User: How does this 77-residue minibinder sit on its target, an SCP2 domain-containing protein from Chloroflexota?

Target: MPMSVAEIFNGMAGRFQADKAAGATMGILFDLSGDDGGQYYVNIAEGKLDVSQSAPAAAPSATVKMSADDFKAMSSGSLNPMMAFMTGKIKVDGDLNSVMKFQSLVGF

Starting binder: SEVEELEYRLKALTVVFKLYNLFLPAGGENEEKRREYLREFRRFYRRERRRLRRARRAHGHHHHPPEEEEEEEEEEA

The two are predicted to dock like this:
Amino acid sequence: MPMSVAEIFNGMAGRFQADKAAGATMGILFDLSGDDGGQYYVNIAEGKLDVSQSAPAAAPSATVKMSADDFKAMSSGSLNPMMAFMTGKIKVDGDLNSVMKFQSLVGF
Amino acid sequence: SEVEELEYRLKALTVVFKLYNLFLPAGGENEEKRREYLREFRRFYRRERRRLRRARRAHGHHHHPPEEEEEEEEEEA
Repeated sequence: MPMSVAEIFNGMAGRFQADKAAGATMGILFDLSGDDGGQYYVNIAEGKLDVSQSAPAAAPSATVKMSADDFKAMSSGSLNPMMAFMTGKIKVDGDLNSVMKFQSLVGF
Repeated sequence: SEVEELEYRLKALTVVFKLYNLFLPAGGENEEKRREYLREFRRFYRRERRRLRRARRAHGHHHHPPEEEEEEEEEEA
């Protein structure tokens, strides 16, 4: 059964809280087009990650634009993220330096 | 410019992979895919960083050379 975009964000938030909250502070807007799309605001601060579909008071540090279908495919592992970026399926704008310093669950 | 384009691509690709790792659930087949794509990303990233370093030298640009030089030397050795 394919996961909805909302389910994907909820699962990600649950995994993040259980593990690694660096001292980072940032916000990312996911602007997902097409069916089951929408605007998802991810905010990381004080060791916590929050997901909202309502715009927060603070402007996001960066914006990620892609289709909901491609987002789902990447999140399930069926779409190679490098190929998606190289073929123009993902556009990223904003303060990328701030986002690049975010510690992920894997080291890079 | 060529420098600006390369800088964007390196930053954007890095962001894409950080987000990919955040959203892909842990475990099983996903860990194998994560490792495969990460190796591919690192190889490509090192190549693009070398291109950026060369482009900066050709244009007399200021940059952050120690990180790029270190990676390039390792790869060429």

Expert: Its first helix lies along a largely nonpolar target surface that includes Phe30, Phe85 and Leu96, while its second covers the target's Asn80, Pro81 and Met82. All structures and outcomes here are computed predictions, not experimental measurements.

User: Does tyrosine in place of the binder's Leu22 raise binding?

Expert: It doesn't; it lowers predicted binding. Both residues touch the target's Met12 from the first helix. Tyrosine adds a hydrogen bond to that residue's backbone and reaches target Val106, but its bulk may unsettle packing elsewhere.

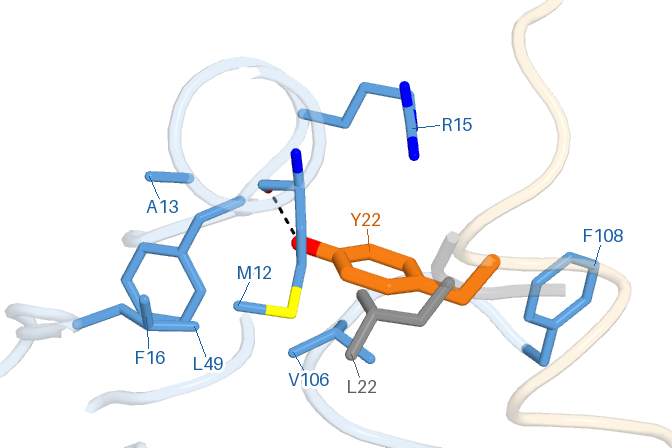
Tyrosine (orange) in place of Leu22 (gray), with target Met12, Arg15 and Val106 (blue). Dashes in these pictures mark polar contacts in a single prediction; the text goes by what most predictions agree on, which may be fewer bonds.

User: Does tyrosine in place of Leu19 make the association less stable?

Expert: No, predicted stability is about the same. This first-helix leucine meets target Phe30, and tyrosine also reaches Met26, Ile28, Val42 and Ile44. There seems to be room for a ring, but no reward.

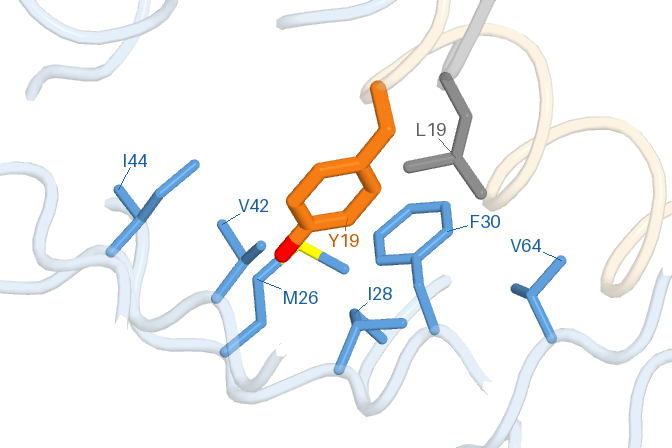
Tyrosine in place of Leu19, with target Met26, Ile28 and Phe30.

User: How would tyrosine in place of Leu22, with tryptophan in place of Tyr37, change engagement?

Expert: The pair weakens modelled engagement. Position 22 stays against target Met12, while second-helix position 37 keeps target Asn80 and Pro81 and adds Gly77 and Leu79. Tyr22 was unfavorable alone, so it may explain the loss.

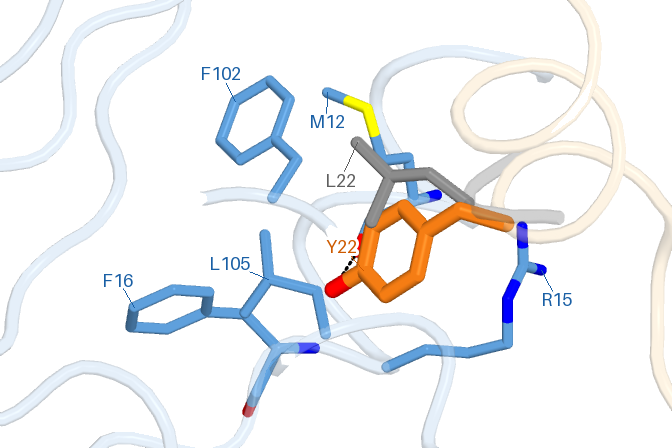
Tyrosine in place of Leu22, with target Met12, Arg15 and Phe16.

User: What is the expected affinity change with leucine in place of Lys11?

Expert: None to speak of. Either side chain rests on the target's Leu96 and Met100 from the first helix, so lysine's carbon chain probably supplies similar packing already.

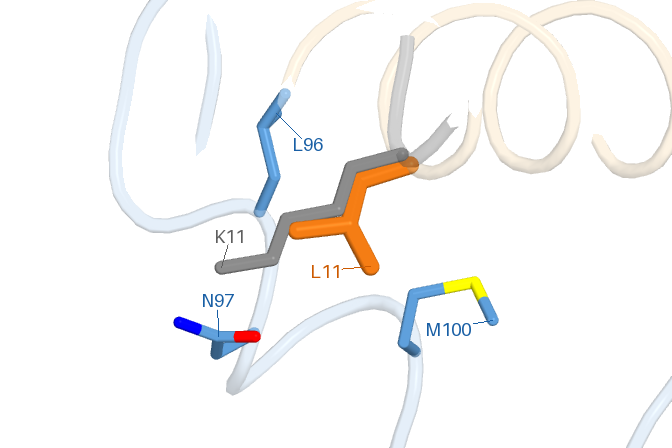
Leucine in place of Lys11, with target Leu96, Asn97 and Met100.

User: Does serine in place of Lys11, with glutamate in place of Phe23, give tighter binding than the best design so far?

Expert: No, predicted binding is far weaker, and no reliable pose emerges. Phe23, ending the first helix, sat among the target's Ile8, Phe9, Met12, Phe30 and Phe71. Burying a charge there is probably costly, though shortening Lys11 could contribute.

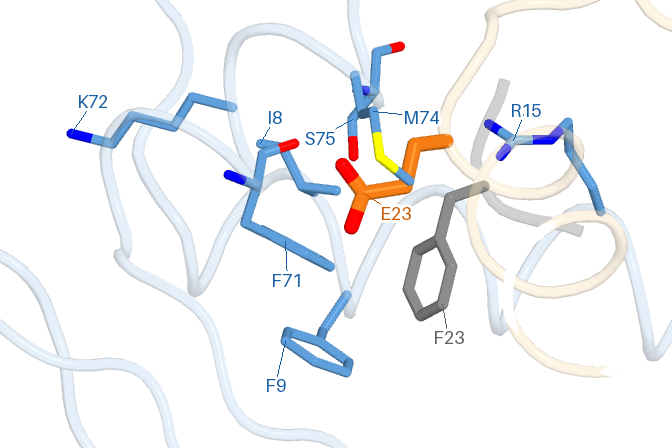
Glutamate in place of Phe23, overlaid on the earlier pose, with target Ile8, Phe9 and Phe71.

User: With arginine in place of Phe41, would the complex be more or less stable?

Expert: Less stable, by prediction. The second-helix phenylalanine lies against target Phe108, whereas arginine only grazes target Met82. Lost nonpolar packing is the likely cost.

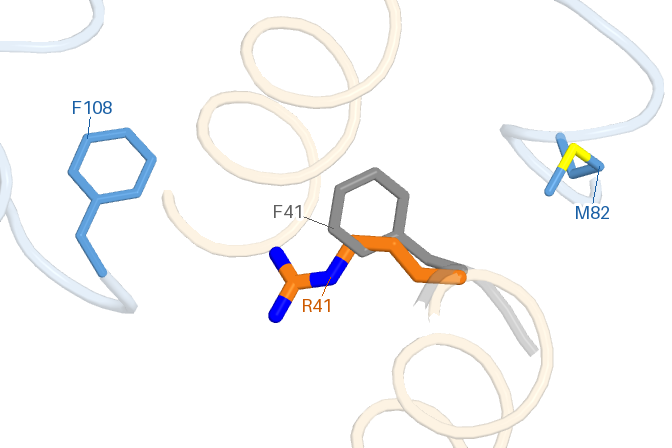
Arginine in place of Phe41, with target Met82 and Phe108.

User: Say whether valine in place of Thr14, with alanine in place of Glu75, raises binding.

Expert: It doesn't; computed binding is flat. Valine touches target Met100 as the similarly shaped threonine did, and position 75, in the third helix, has no lasting target contact either way.

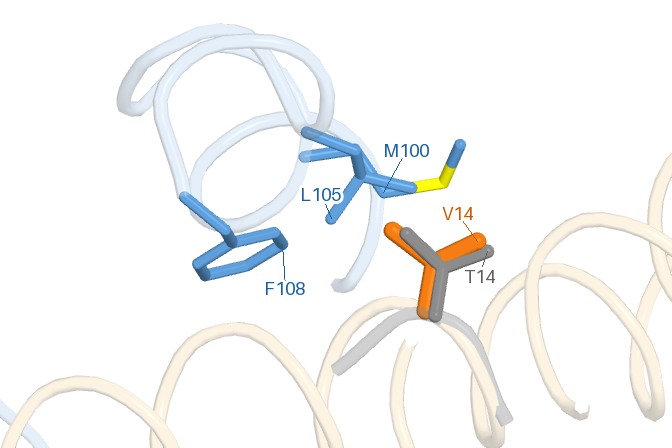
Valine in place of Thr14, with target Met100, Leu105 and Phe108.

User: Does phenylalanine in place of Tyr8 destabilize the association?

Expert: No, modelled stability hardly changes. This first-helix ring loses its hydrogen bond to the target's Val92 backbone, but keeps Leu96 and settles against Val92 and Asp93, which may compensate.

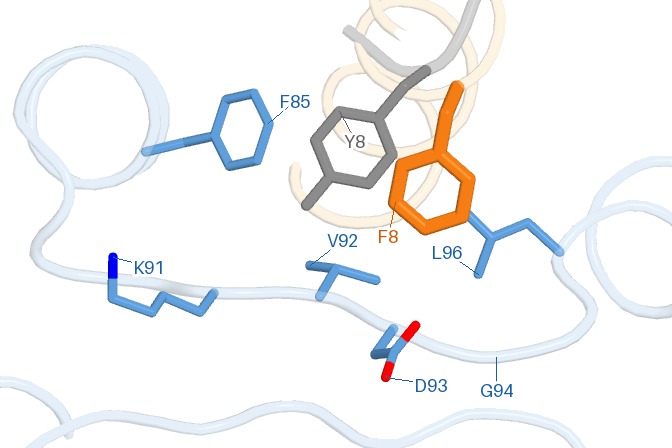
Phenylalanine in place of Tyr8, with target Val92, Asp93 and Leu96.

User: How would methionine in place of Thr14, with lysine in place of Leu22, change engagement?

Expert: Predicted engagement weakens greatly, leaving the binder's placement uncertain. The original residues touched target Met100 and Met12, respectively. A charge beside Met12 is a plausible problem, but this step doesn't separate the substitutions.

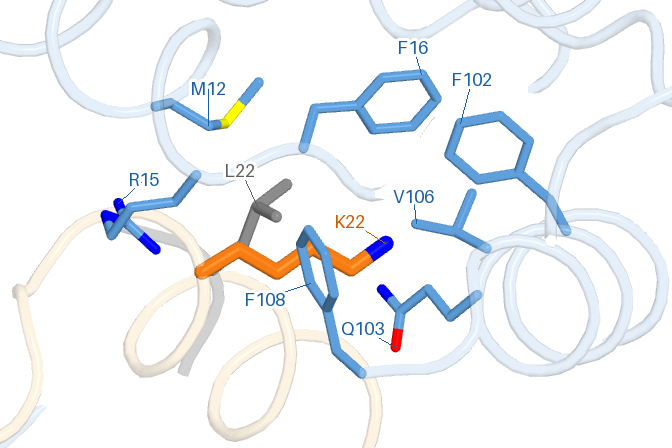
Lysine in place of Leu22, with target Met12, Arg15 and Phe16.

User: What affinity change is expected from methionine in place of Val16?

Expert: A decrease. From the first helix, valine meets target Pro81 and Ile90; methionine keeps Ile90 but trades Pro81 for Val92. The binder's Phe17 also loses Pro81, suggesting that the longer chain disturbs the fit.

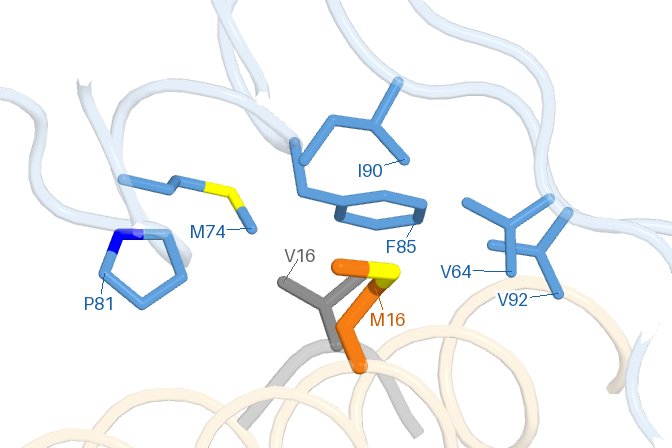
Methionine in place of Val16, with target Pro81, Ile90 and Val92.

User: With methionine in place of Ala12 and leucine in place of Val15, does the binder hold more tightly?

Expert: No, less tightly in the prediction. Position 12 adds target Val92 and Leu96 to its Phe85 contact, while position 15 keeps Val99 but loses Leu96. The binder's Tyr8 also loses its hydrogen bond, so together the larger residues may crowd this patch.

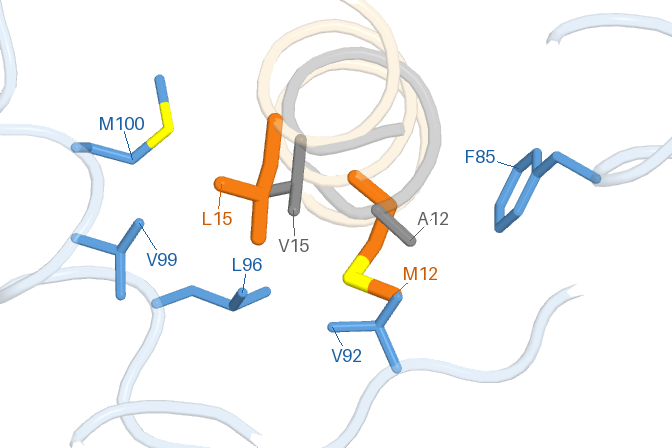
Methionine in place of Ala12 and leucine in place of Val15, with target Phe85, Leu96 and Val99.

User: Would aspartate in place of Leu13 make the complex more or less stable?

Expert: Far less stable, as computed, with no dependable pose. Leucine covered the target's Met82 and Phe85, nonpolar partners that probably cannot repay the cost of stripping water from a carboxylate.

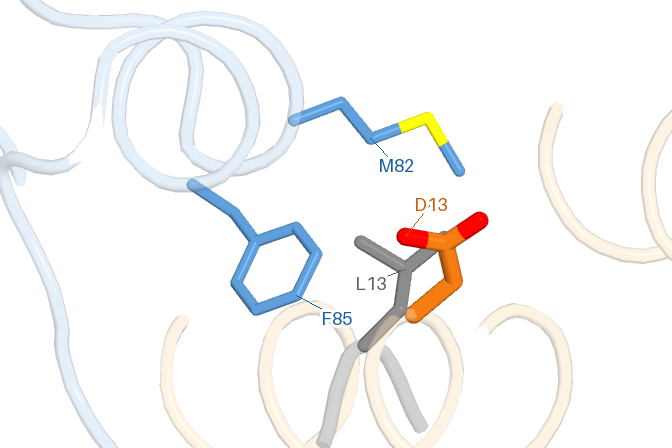
Aspartate in place of Leu13, with target Met82 and Phe85.

User: Does histidine in place of Leu13, with asparagine in place of Phe23, raise binding?

Expert: It doesn't; predicted binding falls sharply, and the new contacts are uncertain. Polar residues replace the hydrophobic ones facing target Phe85 and Phe30, and either or both could be responsible.

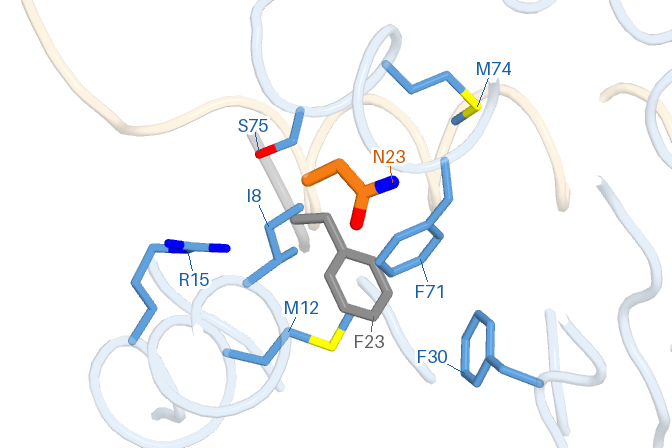
Asparagine in place of Phe23, with target Met12, Phe30 and Phe71.

User: Does lysine in place of Arg9 make the association less stable?

Expert: No, predicted stability is much the same. Arginine only brushes target Phe85 and Met86; lysine rests on Met86 and preserves the charge at this seemingly peripheral first-helix position.

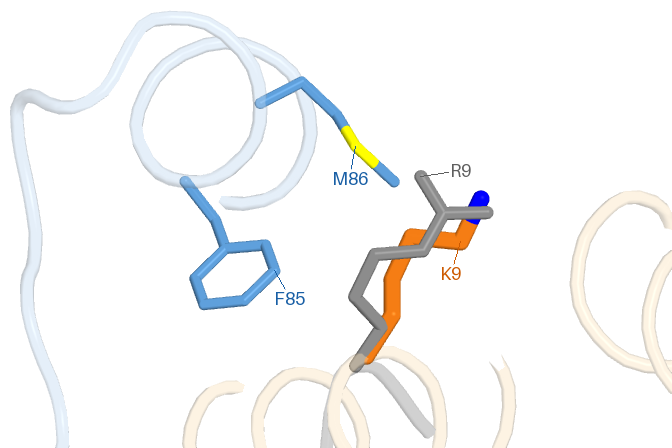
Lysine in place of Arg9, with target Phe85 and Met86.

User: How would serine in place of Glu40, with glutamine in place of Glu70, change engagement?

Expert: The pair strengthens predicted engagement, giving the best design so far. Like glutamate, second-helix Ser40 hydrogen-bonds to target Asn80 and touches Met82, while third-helix position 70 makes no steady contact in either form. The binder's Phe23 and Phe44 gain target Met74 and Met83, respectively. A smaller residue may let the helices settle differently, but neither substitution can be credited alone.

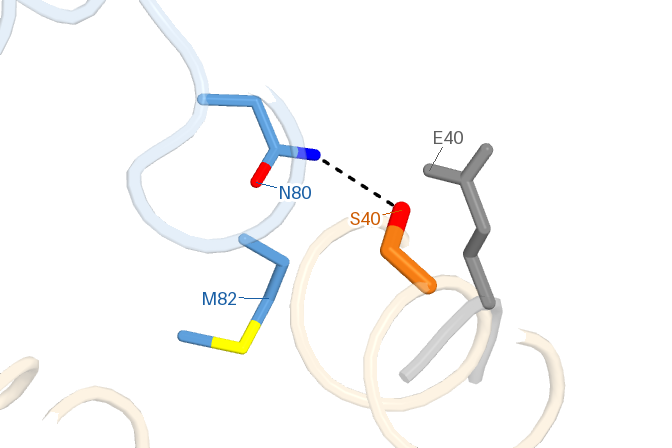
Serine in place of Glu40, with target Asn80 and Met82.

User: On that design, what is the expected affinity change with glycine in place of Tyr20?

Expert: An increase, so it is carried forward. This first-helix tyrosine originally touched target Met74 and Pro81 but has no steady contact by this step, and glycine only skims them. The contacts don't readily explain the gain; removing bulk may ease the fit.

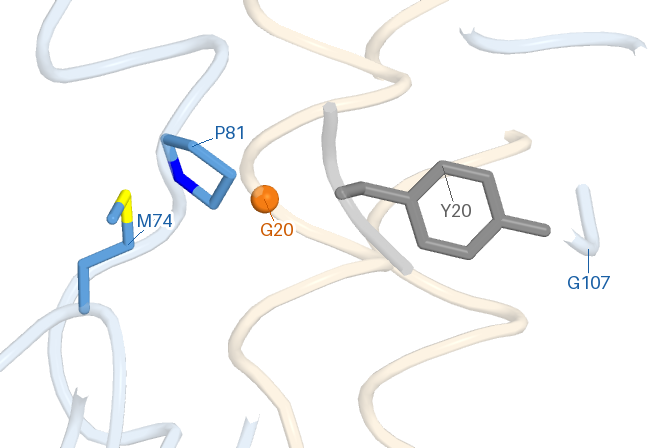
Glycine in place of Tyr20, with target Met74 and Pro81.

User: Does histidine in place of Tyr8 give tighter binding than the best design so far?

Expert: No, modelled binding is about as tight, so tyrosine stays. Both rings lie on target Leu96, and the hydrogen bond moves from the target's Gly94 backbone to that of Val92, apparently an even trade.

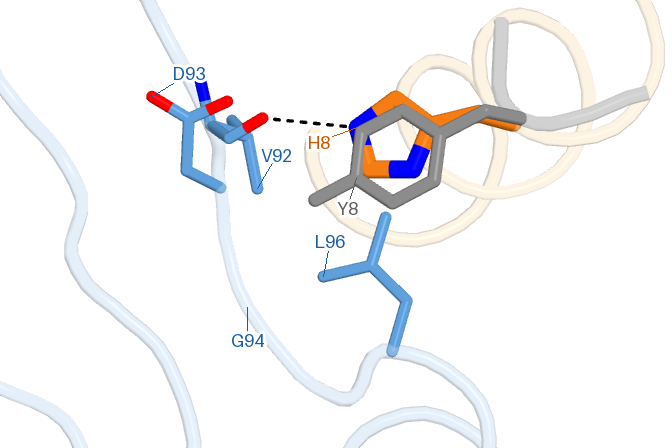
Histidine in place of Tyr8, with target Val92, Gly94 and Leu96.

User: If tryptophan went in place of Tyr37, would the complex be more or less stable?

Expert: More stable, by prediction, and the substitution is kept. The broader ring retains target Asn80 and Pro81 and adds Met74 and Gly77, plausibly covering that surface better. This suggests Tyr22 caused the earlier pair's loss, although the binder has since changed.

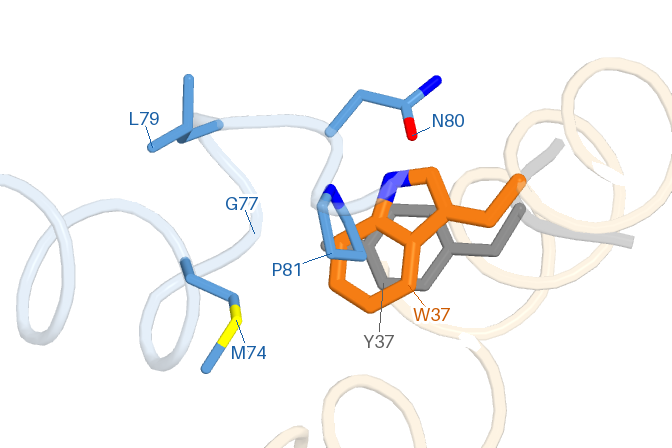
Tryptophan in place of Tyr37, with target Met74, Gly77, Asn80 and Pro81.

User: Say whether methionine in place of Arg9, with glutamine in place of Trp37, raises binding.

Expert: It doesn't; it greatly lowers predicted binding. Position 9 touches target Phe85 either way, but glutamine keeps only Pro81 of tryptophan's target partners. Losing the ring is the likelier cause, though it isn't isolated here.

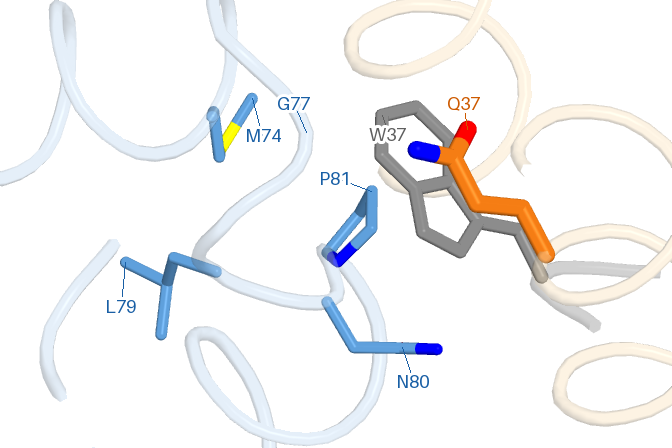
Glutamine in place of Trp37, with target Met74, Gly77, Asn80 and Pro81.

User: Which design is best overall?

Expert: The one carrying Gly20, Trp37, Ser40 and Gln70, which is predicted to bind far better than the start, with a confidently modelled interface.

Final binder: SEVEELEYRLKALTVVFKLGNLFLPAGGENEEKRREWLRSFRRFYRRERRRLRRARRAHGHHHHPPEEEQEEEEEEA

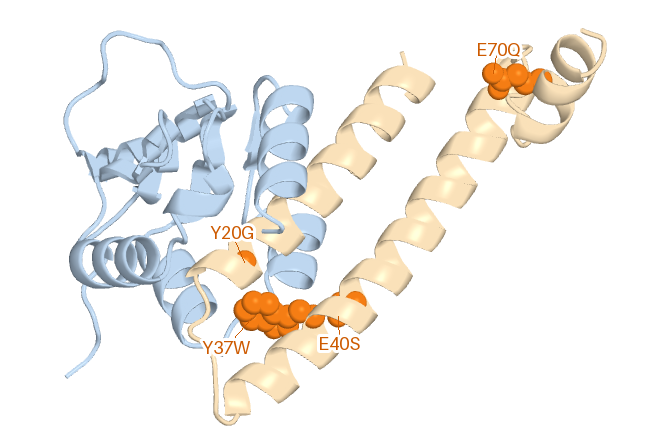
The final complex, with the target pale blue, the binder pale orange and the changed side chains as orange spheres.

User: What does this target want from a binder?

Expert: The predictions favor a nonpolar face on the binder's first helix: Leu13 against target Phe85, compact Val16 against Pro81 and Ile90, Leu22 against Met12, and Phe23 among Phe9, Phe30 and Phe71. Binder Ala12 and Val15 seem best left small, though they, like Phe23, were changed only in pairs. Glycine is favored over tyrosine at 20, while positions 8, 9, 11, 14 and 19 tolerate some variation.

On the second helix, the predictions favor a broad aromatic at 37, phenylalanine over arginine at 41 and, tentatively, a small hydrogen-bonding residue at 40 facing target Asn80. They argue against charged or polar replacements for the hydrophobic anchors, and against extra bulk at 16 or 22, even when it brings new contacts.